Interviewer: The target is a DUF1285 domain-containing protein from Shewanella.

Target sequence: MPELEPAAQLRQITQGAQLCDEAPLFHIDNQGRWFYRGEPLPDKFCRLFATILHHKSEGYLLMTPVETVRVEVVEFPFIINDYEEAQDGQFTLTSSIGTQFQVASRDMFVVDEAAISVSLARGLSAKLGRACYYRFIEQYLLNQDGDAN

Starting binder: MEELIEKLKKVDFDKLSEEQLLELLMAGPSIEALANHVKFGPEHFEEYLKSNFEYTEENIKANEEWLKEI

This is the structural model for those sequences.
């Protein structure tokens, strides 16, 4: 039997199971910016789609009760460009697309060689952007070497 | 289907709140249709839906209820 041509893949719905072999149409770059078909989305729609974003074992998905759409994520879905610590130790984080997150305490941040990150709802995570990364180290990590004696 | 599409393409999505838009996404398979509208304009919303999606009776009803609330 001859192999199906690539054009026949546009009719994959007739086969029911082959509509899923295309690359994801949504992607999030290493700065947390959203693209659809290679074109940037306005921040309001980035924030909207972020509310239905999930990280599952099969990858990143936009999920509603009626459909699932794949998203390619380069590194982290959220990049944090500002944070504030309240008097109670709670943090408010602001992402590059204007999404805000509440984080209970400094202990929620994971520090490793390349990144400072935090786990969020729906299996998601955020990475501190470059300025926040160095600010966090200076504020919280370098001061630990003070007069311990 | 075509009646619903005609009503939806009259909606000014740029004026809706994020909450109202989320309710639209919950009411039917409109994720890519909305993204197409945002990037390419309202004509592409209609063409995309007609070419790529088939709304169920449940989705049509849910979208009609959504239209009454906005």
């Amino acid at each position: 039997m001859p192999e199906l041509e690539p054009a026949a893949q546009l009719r994959q719905i007739t086969q029911g199971a082959q509509l899923c072999d295309e690359a994801p149409l949504f992607h999030i770059d290493n700065q947390g910016r959203w693209f659809y078909r290679g074109e940037p989305l306005p921040d309001k729609f980035c924030r909207l789609f972020a509310t239905i974003l999930h990280h599952k074992s099969e990858g990143y998905l936009l999920m509603t009760p009626v459909e699932t759409v794949r998203v390619e994520v380069v590194e982290f879905p959220f990049i944090i460009n500002d944070y504030e610590e309240a008097q109670d130790g709670q943090f408010t984080l602001t992402s590059s697309i204007g999404t805000q997150f509440q984080v209970a305490s400094r202990d929620m941040f994971v520090v490793d060689e390349a990144a400072i990150s935090v786990s969020l709802a729906r299996g998601l995570s955020a990475k501190l952007g470059r300025a926040c990364y160095y600010r966090f180290i200076e504020q919280y990590l370098l001061n630990q070497d003070g007069d311990a004696n | 289907m075509e009646e619903l599409i005609e009503k939806l393409k009259k909606v000014d999505f740029d004026k809706l709140s994020e909450e109202q838009l989320l309710e639209l996404l919950m009411a039917g398979p409109s994720i890519e249709a909305l993204a197409n509208h945002v990037k390419f304009g309202p004509e592409h919303f209609e063409e995309y839906l007609k070419s790529n999606f088939e709304y169920t009776e449940e989705n049509i009803k849910a979208n009609e209820e959504w239209l009454k609330e906005i």

Designer: Every structure and binding outcome here is predicted, not measured.

Interviewer: Binder L21 rests on target F45 and L48, and binder L25 on target L48 and F49. Would L21M with L25E likely compromise the binder's hold?

Designer: Yes, likely compromising it. M21 adds target K44, while E25 shifts to target T51 and I52, hydrogen-bonding to T51. A charge may suit this greasy patch poorly, though either mutation could be responsible.

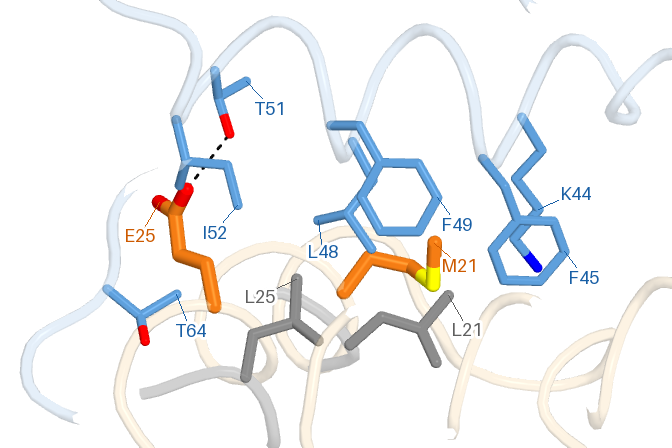
L21M and L25E near target F45, L48, F49 and T51, with old side chains gray, new ones orange and target residues blue. Only one of the repeated predictions is pictured each time, with dashes for its possible hydrogen bonds; the text goes by what most predictions agree on, which may be fewer bonds.

Interviewer: Binder D14 hydrogen-bonds through its backbone to target K44. How's predicted binding affected by D14E?

Designer: It isn't, really. E14 adds contact with target F45 and keeps the bond, which needs no particular side chain.

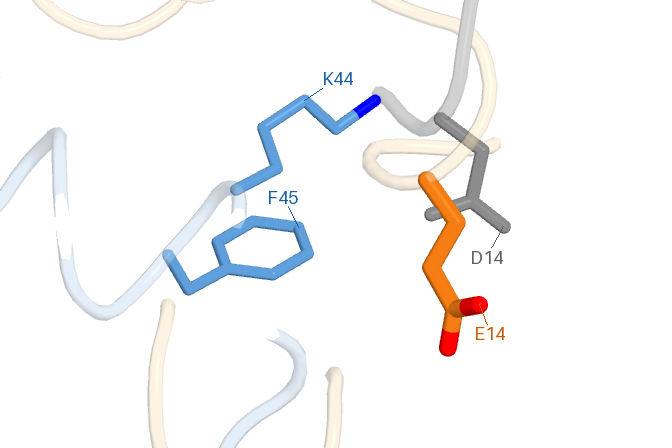
D14E beside target K44 and F45.

Interviewer: Binder Y48 grazes target Y36 and R37, and binder T56 has no stable contact. Rate Y48F with T56S as positive, negative or null for affinity.

Designer: Null, most likely. Neither new residue engages the target steadily, so both positions seem peripheral.

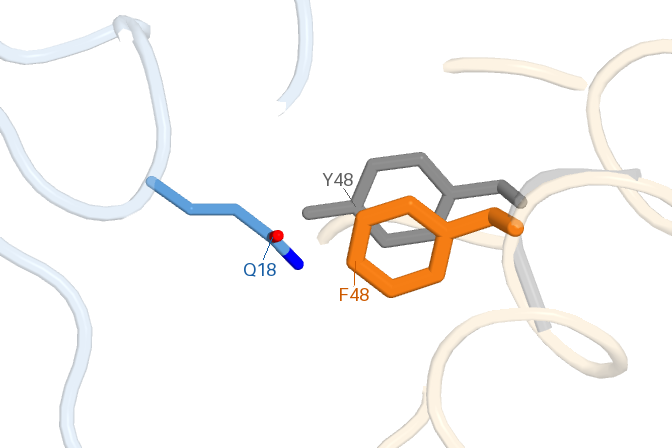
Y48F near target Q18, with the old binder laid onto the new pose.

Interviewer: Binder F13 makes a backbone hydrogen bond to target K44, and binder G28 brushes target V66 and E67. Would F13D with G28N likely weaken the hold?

Designer: Yes, probably severely. No reliable pose emerges, so contacts can't explain it. Losing an aromatic ring or a flexible glycine might distort the binder's loops.

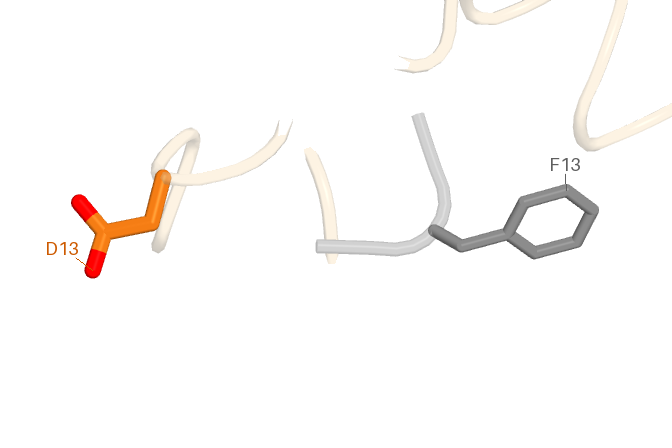
F13D, with the variant laid onto the parent's pose.

Interviewer: Binder E18 lies against target K44 and salt-bridges to R47. Binder A35 meets target F26, Y36 and F49. How's predicted binding affected by E18L with A35M?

Designer: Negatively. L18 gains target L48 but forfeits the salt bridge. M35 reaches target L41, while binder I31 loses target I52 and V69. Either the missing charge or crowding among the aromatics could matter.

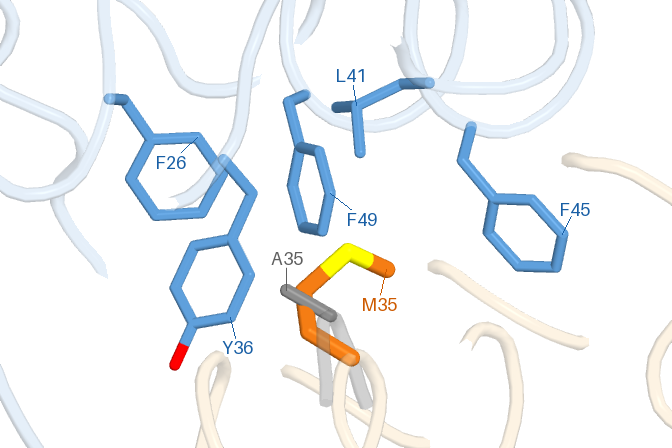
A35M among target F26, Y36, L41 and F49.

Interviewer: Binder E32 skims target L25, F26, Y36 and V69, and binder L34 packs against target F45. How would you rate E32Q with L34F for affinity?

Designer: Negative, most likely. Q32 touches target V69 and makes a backbone hydrogen bond with Y36, and F34 adds target L48 and F49. But binder S30 loses its backbone bond to target E67, perhaps because the ring displaces the helix.

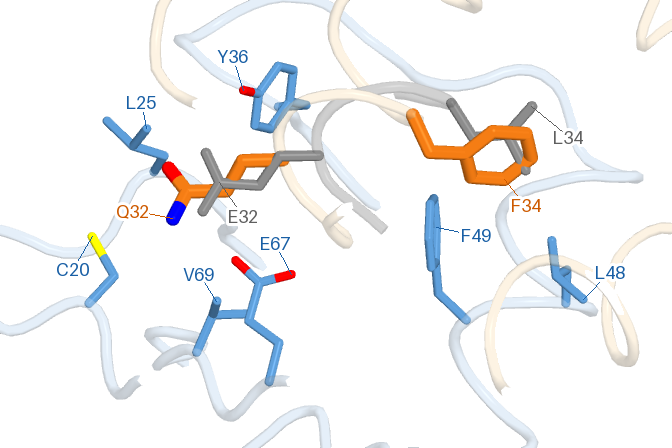
E32Q and L34F near target Y36, L48, F49 and V69.

Interviewer: Binder E6 has no lasting target contact. Would E6K likely compromise the hold?

Designer: Unlikely; it probably stays the same. K6 also sits clear of the target, which presumably makes the charge reversal harmless.

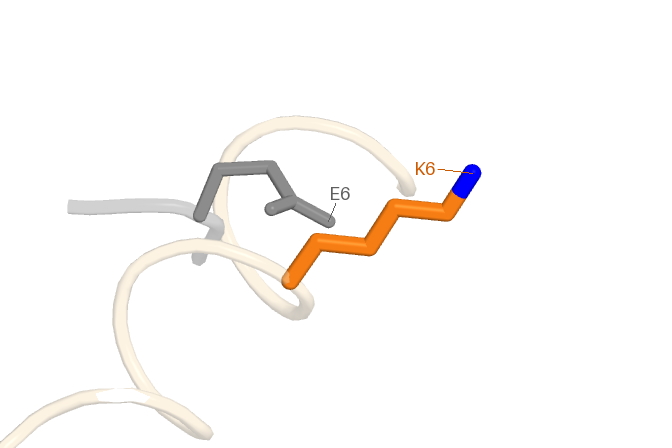
E6K, with no target residue close enough to draw.

Interviewer: Binder I31 nestles among target F26, F49, I52, L62, E67 and V69, with a backbone hydrogen bond to E67. What do I31L and L34A do to predicted binding?

Designer: They hurt it badly. L31 keeps the bond and gains target T64 but loses F26 and V69, while A34 hardly reaches target F45. Both mutations plausibly loosen the hydrophobic packing.

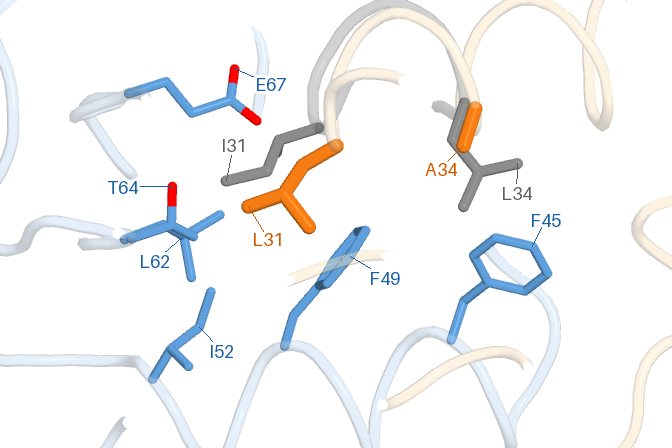
I31L and L34A near target F45, F49, I52 and L62, with the old binder laid onto the new pose.

Interviewer: Back to binder L21, on target F45 and L48, and the lightly engaged binder E32. Rate L21W with E32D for affinity.

Designer: Negative, most likely. W21 keeps the same partners, and D32 hydrogen-bonds to target Y36 and salt-bridges to R37. However, the binder's E18 salt bridge and S30 backbone bond both go, so the new contacts may come at the cost of the overall fit.

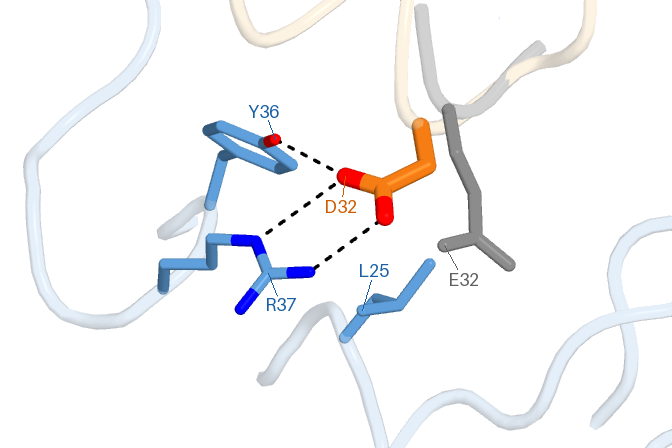
E32D near target L25, Y36 and R37, with the old binder laid onto the new pose.

Interviewer: Binder F40 leans on target Y36 and R37. Would F40I, paired with I31L in the hydrophobic pocket, likely compromise the hold?

Designer: Yes, likely by a lot. L31 again misses target F26 and V69, and I40 only grazes target R37. The repeat suggests isoleucine's branching suits the pocket, though losing the ring may contribute.

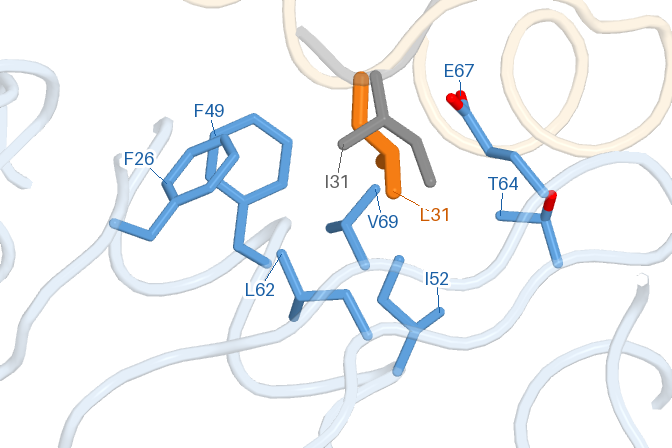
I31L among target F26, F49, L62 and V69, with the old binder laid onto the new pose.

Interviewer: Binder N36 touches and hydrogen-bonds to target Y36, and binder L25 covers target L48 and F49. How's predicted binding affected by L25V with N36L?

Designer: Hardly at all. V25 merely brushes target T64 and V66. L36 still touches target Y36, and binder E32 now hydrogen-bonds to it, possibly compensating. Leucine's contacts at 25 look dispensable here, so any harm from L25E may lie in its charge.

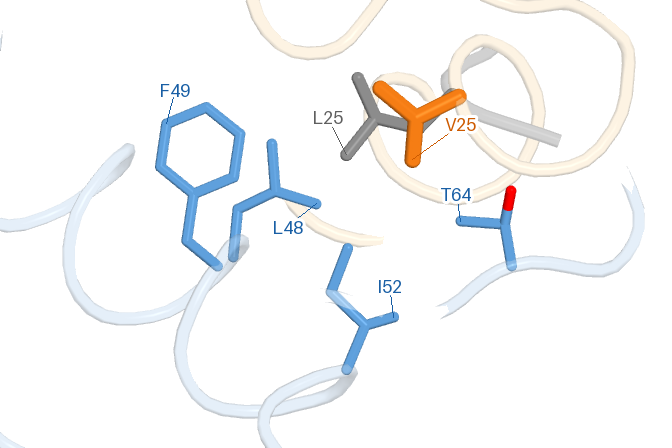
L25V near target L48, F49, I52 and T64.

Interviewer: Binder F13 has its backbone bond to target K44, and binder A35 faces the target's aromatic cluster. Rate F13Y with A35N for affinity.

Designer: Negative, most likely. Both keep their partners, and binder V38 loses target P42, which explains little. As with methionine, asparagine may be too large at 35, but neither is tested alone.

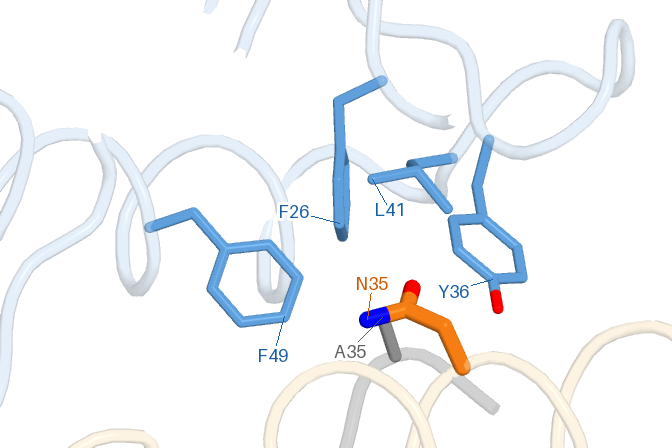
A35N among target F26, Y36, L41 and F49.

Interviewer: Binder N59 just brushes target V66. Would N59E likely compromise the hold?

Designer: Unlikely; the hold would probably tighten. E59 forms a salt bridge with target R11, plausibly adding an anchor outside the hydrophobic patch. This design replaces the starting binder as the parent sequence.

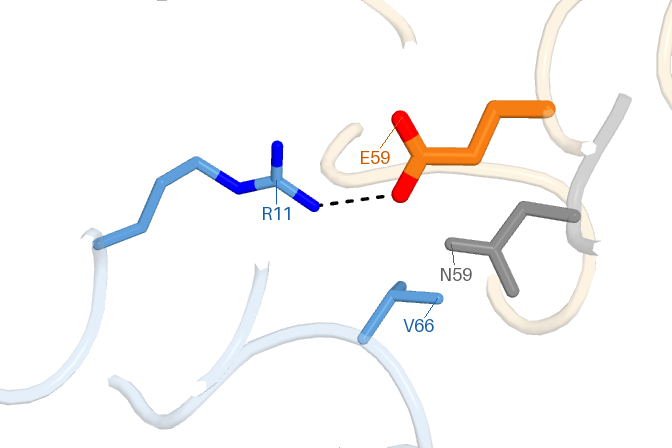
N59E near target R11 and V66.

Interviewer: Binder I31 fills its pocket, and binder E54 grazes target R11. How's predicted binding affected by I31A with E54D?

Designer: Very negatively. A31 retains only target F49 and loses its backbone bond to E67, while D54 has no steady contact. An emptied pocket is the likelier cause.

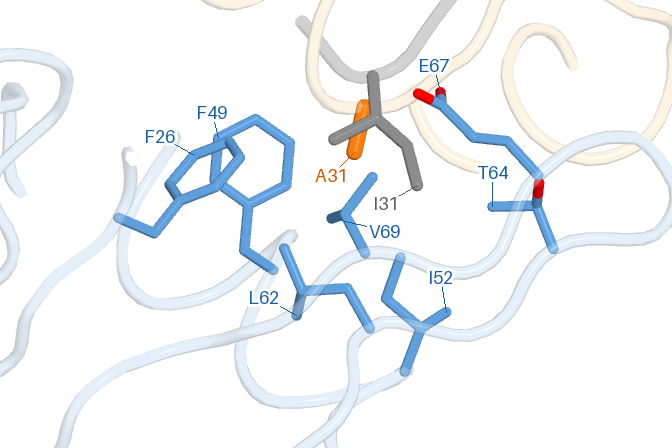
I31A among target F26, F49, I52, L62 and V69.

Interviewer: Binder E59 pairs with target R11. Rate E59R for affinity.

Designer: Strongly negative, most likely. R59 rests on target V66, the salt bridge is gone, and binder P29 and S30 lose their contacts with target E67. With glutamate ahead of both asparagine and arginine, target R11 seems to reward an opposite charge and may repel a like one.

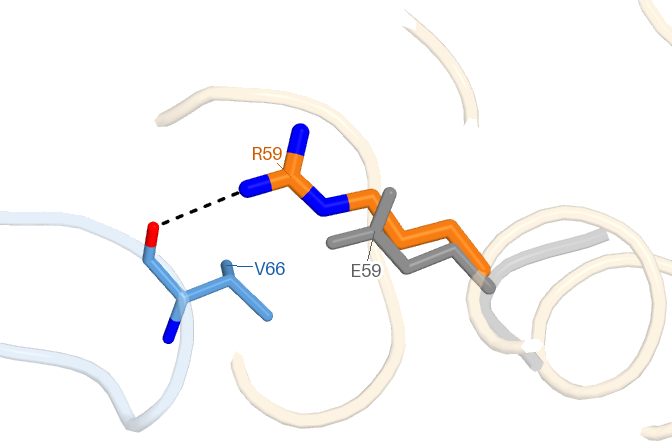
E59R beside target V66, with the old binder laid onto the new pose.

Interviewer: Binder K39 touches target E39, P40 and L41, hydrogen-bonding to the backbone of P40. Binder F45 makes no steady contact. Would K39A with F45M likely compromise the hold?

Designer: Unlikely; it would probably tighten. A39 touches only target E39, and M45 stays off the target. Binder I31 gains target T64, binder L34 gains target F49 and binder E32 hydrogen-bonds to target Y36, though binder E18 leaves target R47. The helix may settle more snugly, but neither mutation can take the credit alone. Both join the parent sequence.

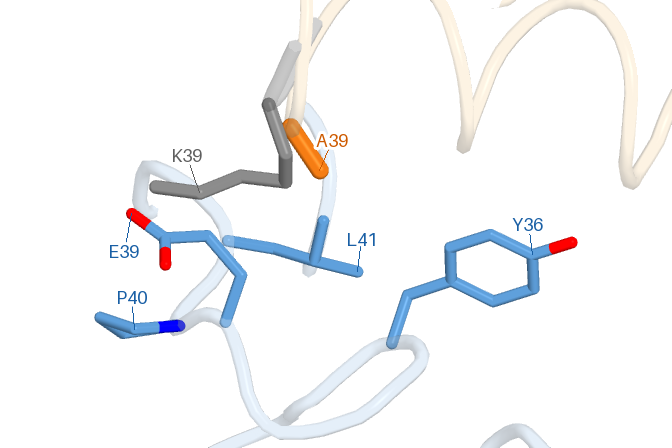
K39A near target Y36, E39, P40 and L41.

Interviewer: Which design comes out best overall?

Designer: The one carrying K39A, F45M and N59E, predicted to bind far better than the start.

Its sequence: MEELIEKLKKVDFDKLSEEQLLELLMAGPSIEALANHVAFGPEHMEEYLKSNFEYTEEEIKANEEWLKEI

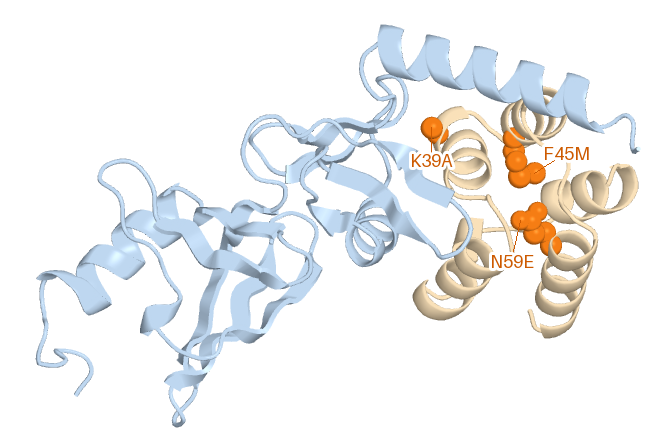
The final complex, with the target pale blue, the binder pale orange and side chains that differ from the start as orange spheres.

Interviewer: What does this target want from a binder?

Designer: The predictions favor a closely fitted hydrophobic center: binder I31 in the pocket lined by target F26, F49, I52, L62 and V69, leucines at binder 21 and 34 against target F45, a small alanine at binder 35, and binder F40 on target Y36 and R37. Those preferences are inferred from paired mutations. Backbone hydrogen bonds to target K44 and E67 secure the edges. The best-isolated preference is glutamate at binder 59, for target R11.

The predictions argue against arginine there and, less directly, against reshaping 31, resizing 34, enlarging 21 or 35, putting a charge at 25, or altering the loop residues F13 and G28 together. Extra contacts count for little if they appear to unsettle the central fit.